Designing a minibinder against 7,8-dihydroneopterin aldolase

The target is 7,8-dihydroneopterin aldolase from Alphaproteobacteria.

Target sequence: MTVSNLAPLPRYADAARATRHVFIRDLMLDSYIGIYDHEKQSPQKIRVNIDLSVIEGPTGLQDNIDNVVCYEKIAKDIEAIVAAGHVHLVETLAENIASMSLQDDRISCVRVRVEKLEAIKNTTSVGIEIERSRAQ

Starting binder sequence: SYEILEIRPRRFIDIEDGLEYLIITIFYKDKDGKRFAQVFIFYKEDGKWKFEHSFNFEVANDKQ

In silico complex, binder last:
Amino acid sequence: MTVSNLAPLPRYADAARATRHVFIRDLMLDSYIGIYDHEKQSPQKIRVNIDLSVIEGPTGLQDNIDNVVCYEKIAKDIEAIVAAGHVHLVETLAENIASMSLQDDRISCVRVRVEKLEAIKNTTSVGIEIERSRAQ
Amino acid sequence: SYEILEIRPRRFIDIEDGLEYLIITIFYKDKDGKRFAQVFIFYKEDGKWKFEHSFNFEVANDKQ
């Protein structure tokens, strides 16, 4: 449904606006949520997907790695966010990941999906997906 | 002026690189009531902790 005809598609790559699409697919993490009662909780398996619309600078891609959004750093920062907070709700986790992504002013739009893989018997996953854009 | 709300340490071993990490997260609030997290990332190399980097972000309010 996320890519259905019911809503405008995210603008992840748009030649008219000089943007490119950066993404991470199926980042698998163990979430140690519930630190309050952690002695009675096991880690929960989650899966994170992120899509970024990145603004291209006029000279930003001339072999300079510092001018490119680094998906390895983004993945590590997502791991840190998951590790840092006891996240009771996947929505809160997704919002925090989006907020972190938008701290880089080259990122104009982010879509984050967070799935719990073990929450409901006989499902592959349940979760949420949000999309956030830089304020105008 | 900022108000510290919580300081949360976490340790884990990253399966991909095999390194042990220490994440120190400081949750704080500014004078306008906006909530933030400052995250410090350290990794262990040759028995010693090394600073990797830090970042911050605005934390969503629970009431939405």

All structures here are computed, and each outcome comes from evaluating a predicted interface rather than from a measurement.

Mutant 1. Changing the binder's aspartate 14 to tyrosine leaves predicted binding about the same. On the first strand, Asp14 forms a salt bridge with target Lys76 but sits near the like charge of target Glu79. Tyrosine rests against both, so giving up an attraction and a repulsion together may be an even trade. The starting design remains the current lead.

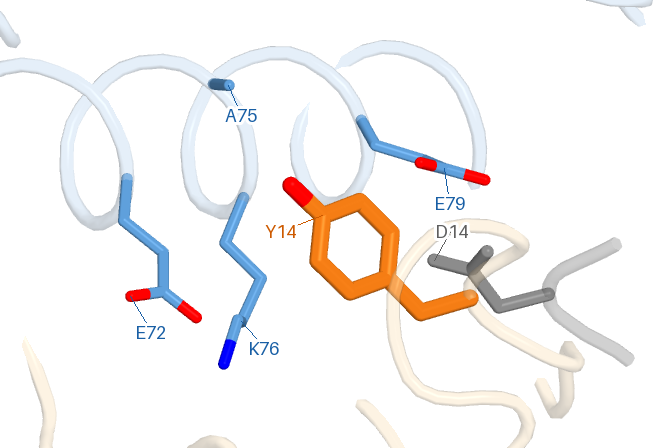
Aspartate 14 to tyrosine near target Lys76 and Glu79, with the old side chain gray, the new one orange and target residues blue. Only one of the repeated predictions is pictured each time, with dashes for its possible hydrogen bonds; a bond that most other predictions lack is treated as absent in the text.

Mutant 2. Tyrosine 21 to lysine, on the second strand, makes little difference to the prediction and is not kept. The tyrosine only grazes target Lys76, so there is probably little to lose when lysine finds no lasting partner. Binder Glu16 also comes near the like charge of target Glu79.

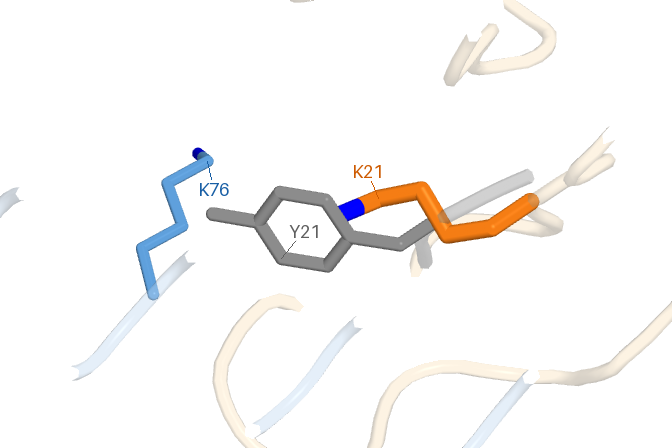
Tyrosine 21 to lysine, shown with target Lys76.

Mutant 3. With aspartate 14 changed to serine, the design is predicted to bind more tightly. The salt bridge and the repulsion give way to hydrogen bonds with target Lys76 and Glu79. That glutamate also gains packing from binder Phe12 and a hydrogen bond from the backbone of binder Ile15. Since tyrosine removes the charge without benefit, serine's small size and well-placed hydroxyl probably matter. This becomes the current lead.

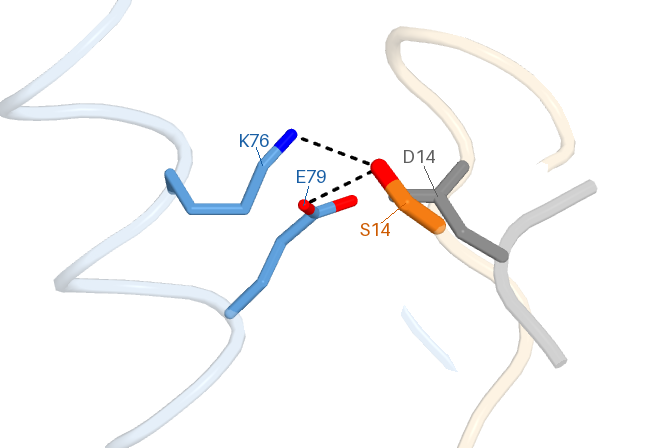
Aspartate 14 to serine beside target Lys76 and Glu79.

Mutant 4. Phenylalanine 57 to glutamine, together with alanine 60 to glycine, makes the design far less likely to bind, by the model. In the current lead, Phe57 on the fourth strand lies against target Ile81, Asn96, Ser99 and Met100. The binder's loop residue Ala60 touches target Glu95, and its backbone hydrogen-bonds to target Asn96. The mutant cannot be placed reliably and is dropped. Lost hydrophobic packing or a looser loop could be responsible.

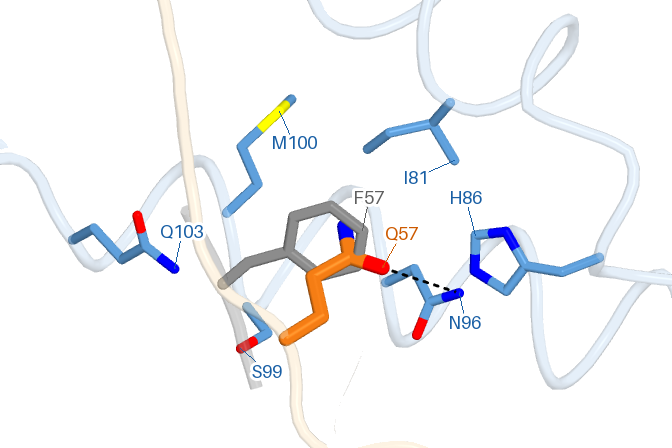
Phenylalanine 57 to glutamine among target Ile81, Asn96, Ser99 and Met100.

Mutant 5. Histidine 53 to phenylalanine leaves the design much less likely to bind, by the model. This fourth-strand histidine contacts target Lys73 and hydrogen-bonds to target Asp77. Phenylalanine offers a ring without polar atoms, and no dependable binding arrangement emerges, which suggests that the hydrogen bond matters. Histidine stays.

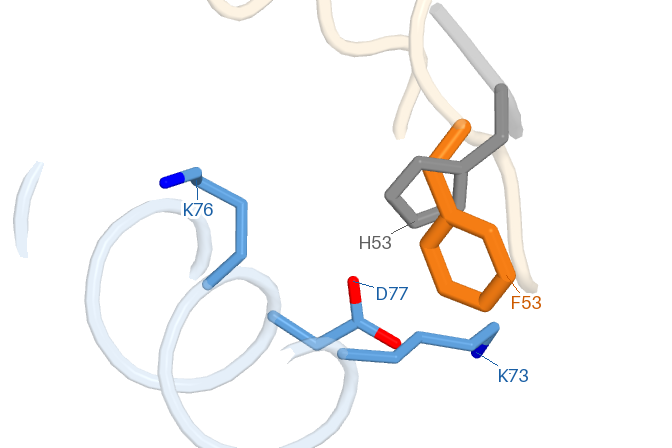
Histidine 53 to phenylalanine, overlaid on the earlier design's pose, with target Lys73, Lys76 and Asp77.

Mutant 6. Arginine 10 to glutamate is paired with aspartate 62 to proline, and the model finds binding far less likely. On the binder's first strand, Arg10 lies over target Ala83 and Ala84 and hydrogen-bonds to the latter's backbone. In a binder loop, Asp62 hydrogen-bonds to target Thr92 and the backbone of target His88. Glutamate cannot donate to a backbone carbonyl, and proline has no polar side chain. With the mutant's placement uncertain, either loss might explain the result, and neither change is kept.

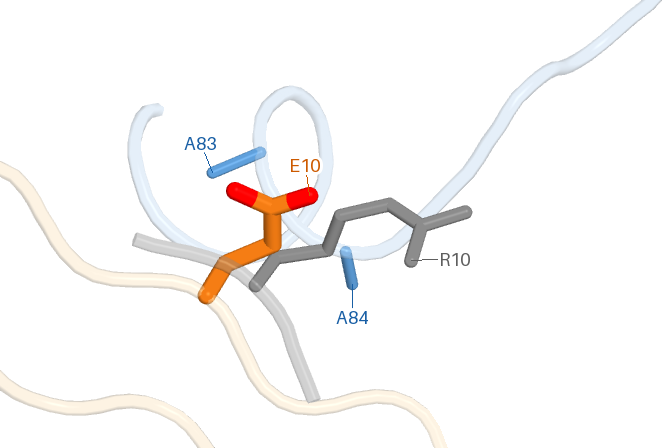
Arginine 10 to glutamate near target Ala83 and Ala84.

Mutant 7. After phenylalanine 12 is changed to alanine, the design is predicted to bind more weakly. The first-strand ring covers target Glu79, Ala80 and Ala83, whereas alanine makes no consistent contact. The backbone bond from binder Ile15 also goes, as does packing by binder Tyr21 and His53. Some bulk here seems to help seat the binder on the helix, and the current lead stands.

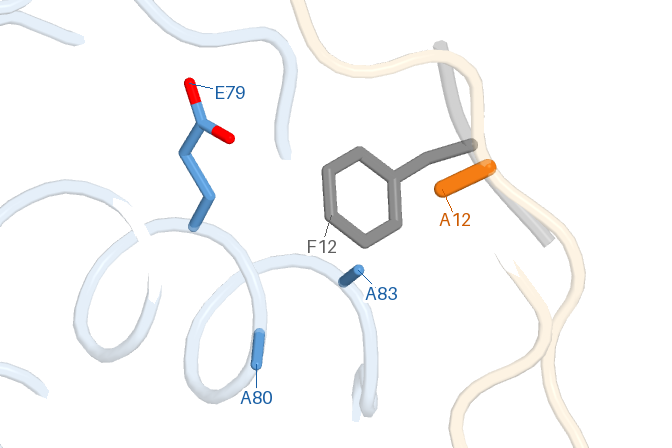
Phenylalanine 12 to alanine, with target Glu79, Ala80 and Ala83.

Mutant 8. Aspartate 62 to glutamate is predicted to bind about as well as the current lead. The longer acid preserves the hydrogen bonds to target Thr92 and the His88 backbone, adds others to target His88 and the Leu89 backbone, and touches target Val87. The added contacts bring no clear benefit, for reasons the structure does not reveal, so aspartate stays.

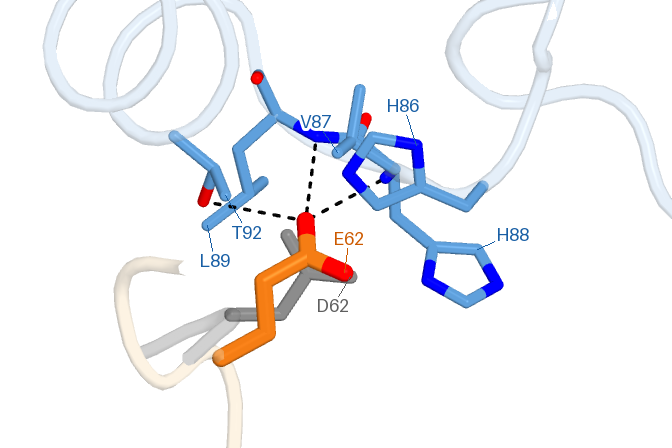
Aspartate 62 to glutamate beside target Val87, His88, Leu89 and Thr92.

Mutant 9. Combining aspartate 17 to tyrosine with phenylalanine 55 to histidine makes binding far less likely, by the model. The binder's loop residue Asp17 forms a salt bridge with target Lys76, while its fourth-strand Phe55 nestles among target Asp77, Ala80, Ile81 and Met100. No trustworthy complex is predicted for the mutant, which is set aside. A polar ring may suit that largely hydrophobic patch poorly, though losing the charge could also contribute.

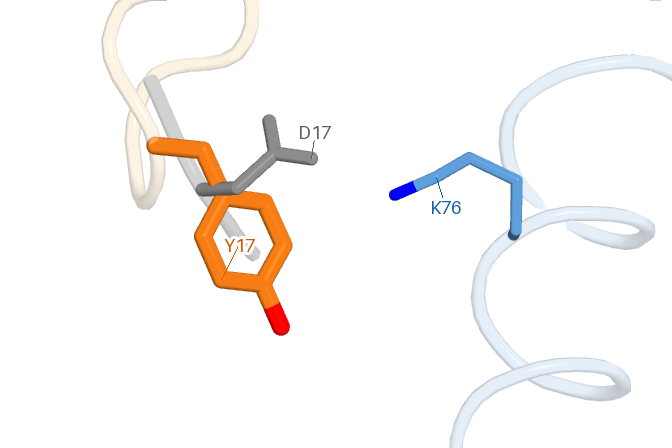
Aspartate 17 to tyrosine, overlaid on the earlier design's pose, with target Lys76.

Mutant 10. Glutamate 58 to threonine, on the fourth strand, is predicted to bind more weakly and is not carried forward. Both residues make the same backbone hydrogen bond to target Ser99, so the contacts do not explain the decline.

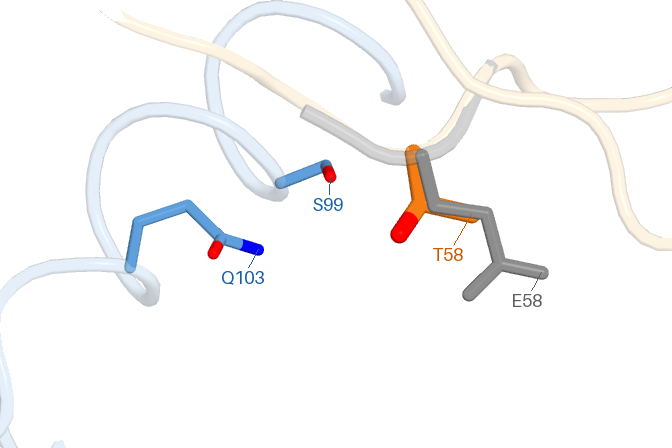
Glutamate 58 to threonine near target Ser99 and Gln103.

Mutant 11. Changing glutamate 16 to isoleucine gives a design predicted to bind far more tightly. The loop glutamate only brushes target Leu27, Lys76 and Glu79, whereas isoleucine settles against target Ala75 and Lys76. Elsewhere, binder Ile23 gains contact with target Ala83 and Ala84, and binder Asp62 bonds to the backbone of target Leu89, although binder His53 leaves target Lys73. The likely benefit is hydrophobic packing in place of an unpaired acid near another acid. This is now the current lead.

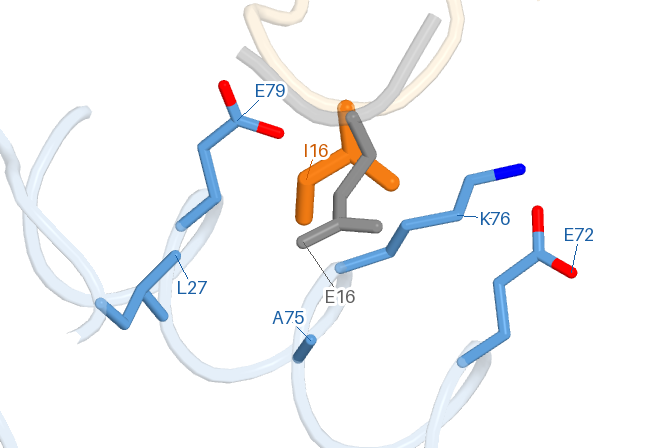
Glutamate 16 to isoleucine among target Leu27, Ala75, Lys76 and Glu79.

Mutant 12. Phenylalanine 12 to isoleucine comes with phenylalanine 57 to tyrosine, and the pair is predicted to bind more tightly. Binder Ile12 keeps contact with target Glu79 but not Ala83, while binder Tyr57 retains all the old ring's partners. Binder Arg10 gains a bond to the backbone of target Ala83, and binder Phe55 gains packing against target Ala80. In return, binder Ile23 loses its recently added contacts and binder Asp17 nears the like charge of target Glu72. Neither change can be credited alone, and both enter the current lead.

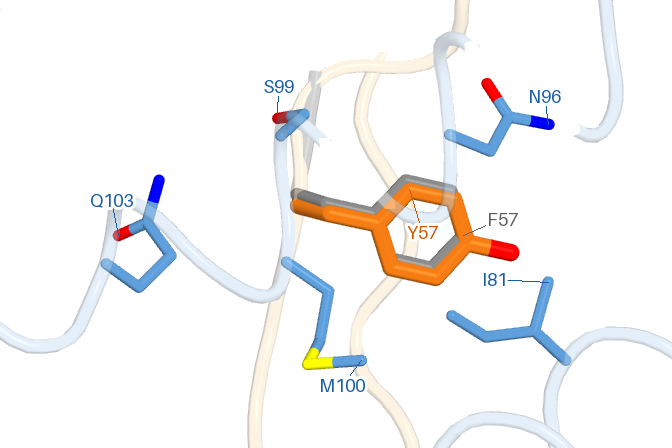
Phenylalanine 57 to tyrosine, with target Ile81, Asn96, Ser99 and Met100.

Mutant 13. Isoleucine 15 to methionine leaves predicted binding essentially unchanged. Either loop residue touches target Leu29 and bonds through its backbone to target Glu79, which may explain the tolerance. Binder Ile16 picks up contacts with target Leu27 and Glu79 to no evident advantage, and the change is not kept.

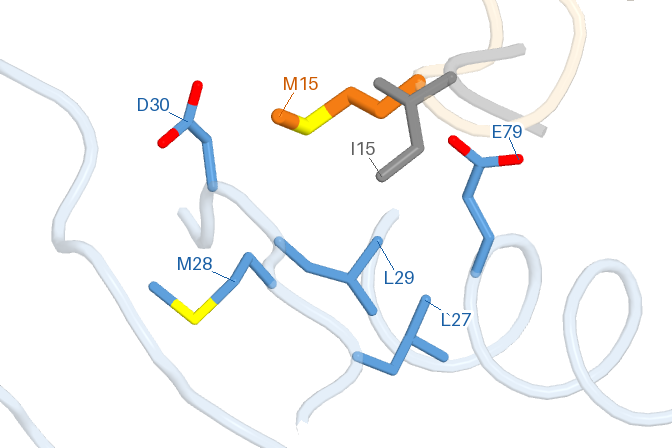
Isoleucine 15 to methionine beside target Leu29 and Glu79.

Mutant 14. With serine 14 changed to lysine and valine 39 to tyrosine, the design is predicted to bind far more weakly. Lysine loses serine's hydrogen bond and scarcely meets target Glu79, despite their opposite charges. On the third strand, valine only skims target Ala80, while tyrosine presses against target Ala80, Ile81 and Ala84. Binder Arg11 and Ile13 now reach target Ala83, but binder Arg10, Ile12 and Ile15 lose existing contacts. Either larger side chain may be shifting the fit, and both are discarded.

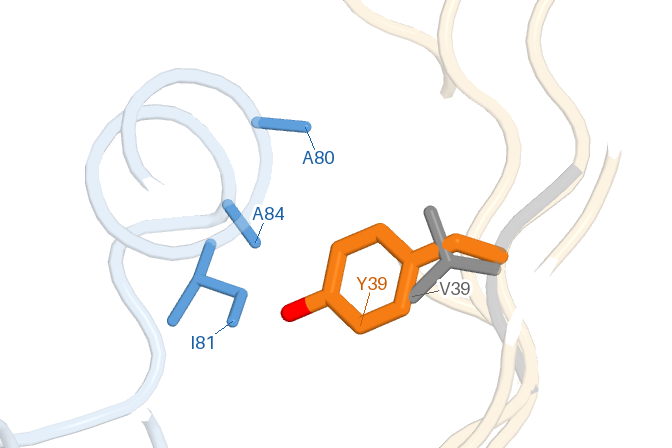
Valine 39 to tyrosine near target Ala80, Ile81 and Ala84.

Mutant 15. Aspartate 17 to phenylalanine, along with phenylalanine 55 to methionine, is predicted to bind more weakly. Binder Phe17 lies against target Glu72 and Lys76, removing both a repulsion and a salt bridge. Binder Met55 still touches target Asp77 and Ile81 but misses Ala80 and Met100. Poorer coverage of this patch or the missing salt bridge could account for the loss, and the current lead holds.

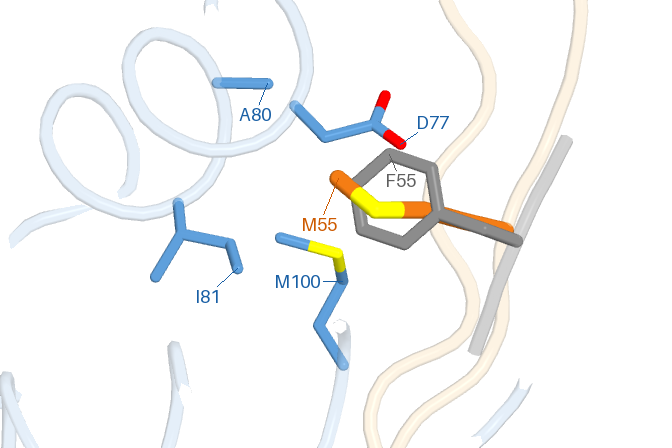
Phenylalanine 55 to methionine among target Asp77, Ala80, Ile81 and Met100.

Mutant 16. Phenylalanine 55 to tryptophan and tyrosine 57 to leucine together give a design predicted to bind much more weakly. Both positions keep their target partners, but their neighbors do not. Binder Glu58 and Ala60 lose their backbone bonds to target Ser99 and Asn96, and Ala60 leaves target Glu95. A new backbone bond from binder Asn56 to target Gln103 apparently cannot compensate. The altered shapes may displace the end of the strand, and neither change is kept.

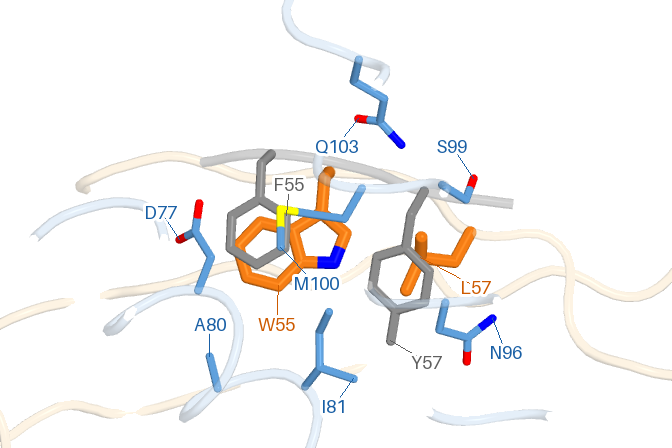
Phenylalanine 55 to tryptophan and tyrosine 57 to leucine, with target Asp77, Ile81, Asn96, Ser99 and Met100.

The best design overall is mutant 12, which is predicted to bind far more tightly than the start. It carries phenylalanine 12 to isoleucine, aspartate 14 to serine, glutamate 16 to isoleucine and phenylalanine 57 to tyrosine.

Final binder sequence: SYEILEIRPRRIISIIDGLEYLIITIFYKDKDGKRFAQVFIFYKEDGKWKFEHSFNYEVANDKQ

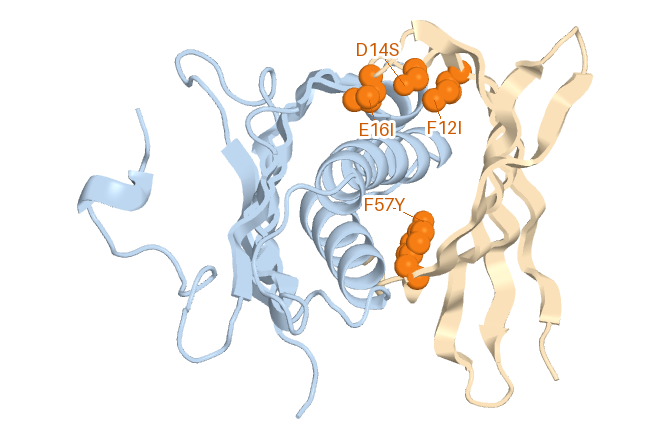
The whole final complex, with the target pale blue, the binder pale orange and side chains that differ from the start as orange spheres.

The predictions favor a binder that covers the patch around target Ile81 and Met100 with phenylalanine at position 55 and tyrosine or phenylalanine at 57, while histidine at 53 hydrogen-bonds to target Asp77. Along the target helix bearing Ala75, Lys76 and Glu79, they favor a sizeable hydrophobic residue at binder position 12, a small hydrogen-bonding serine at 14 and a nonpolar isoleucine at 16. Binder position 15 accepts isoleucine or methionine, and 62 accepts either acid.

The single changes argue against alanine at binder position 12, acids at 14 and 16, phenylalanine at 53 and threonine at 58. The predictions also favor keeping binder Arg10, Asp17 and the rings at 55 and 57, and avoiding added bulk at 39, though that evidence comes only from paired changes. Throughout, they tend to favor side chains that fit while preserving nearby backbone hydrogen bonds, and extra contacts alone are no assurance of improvement.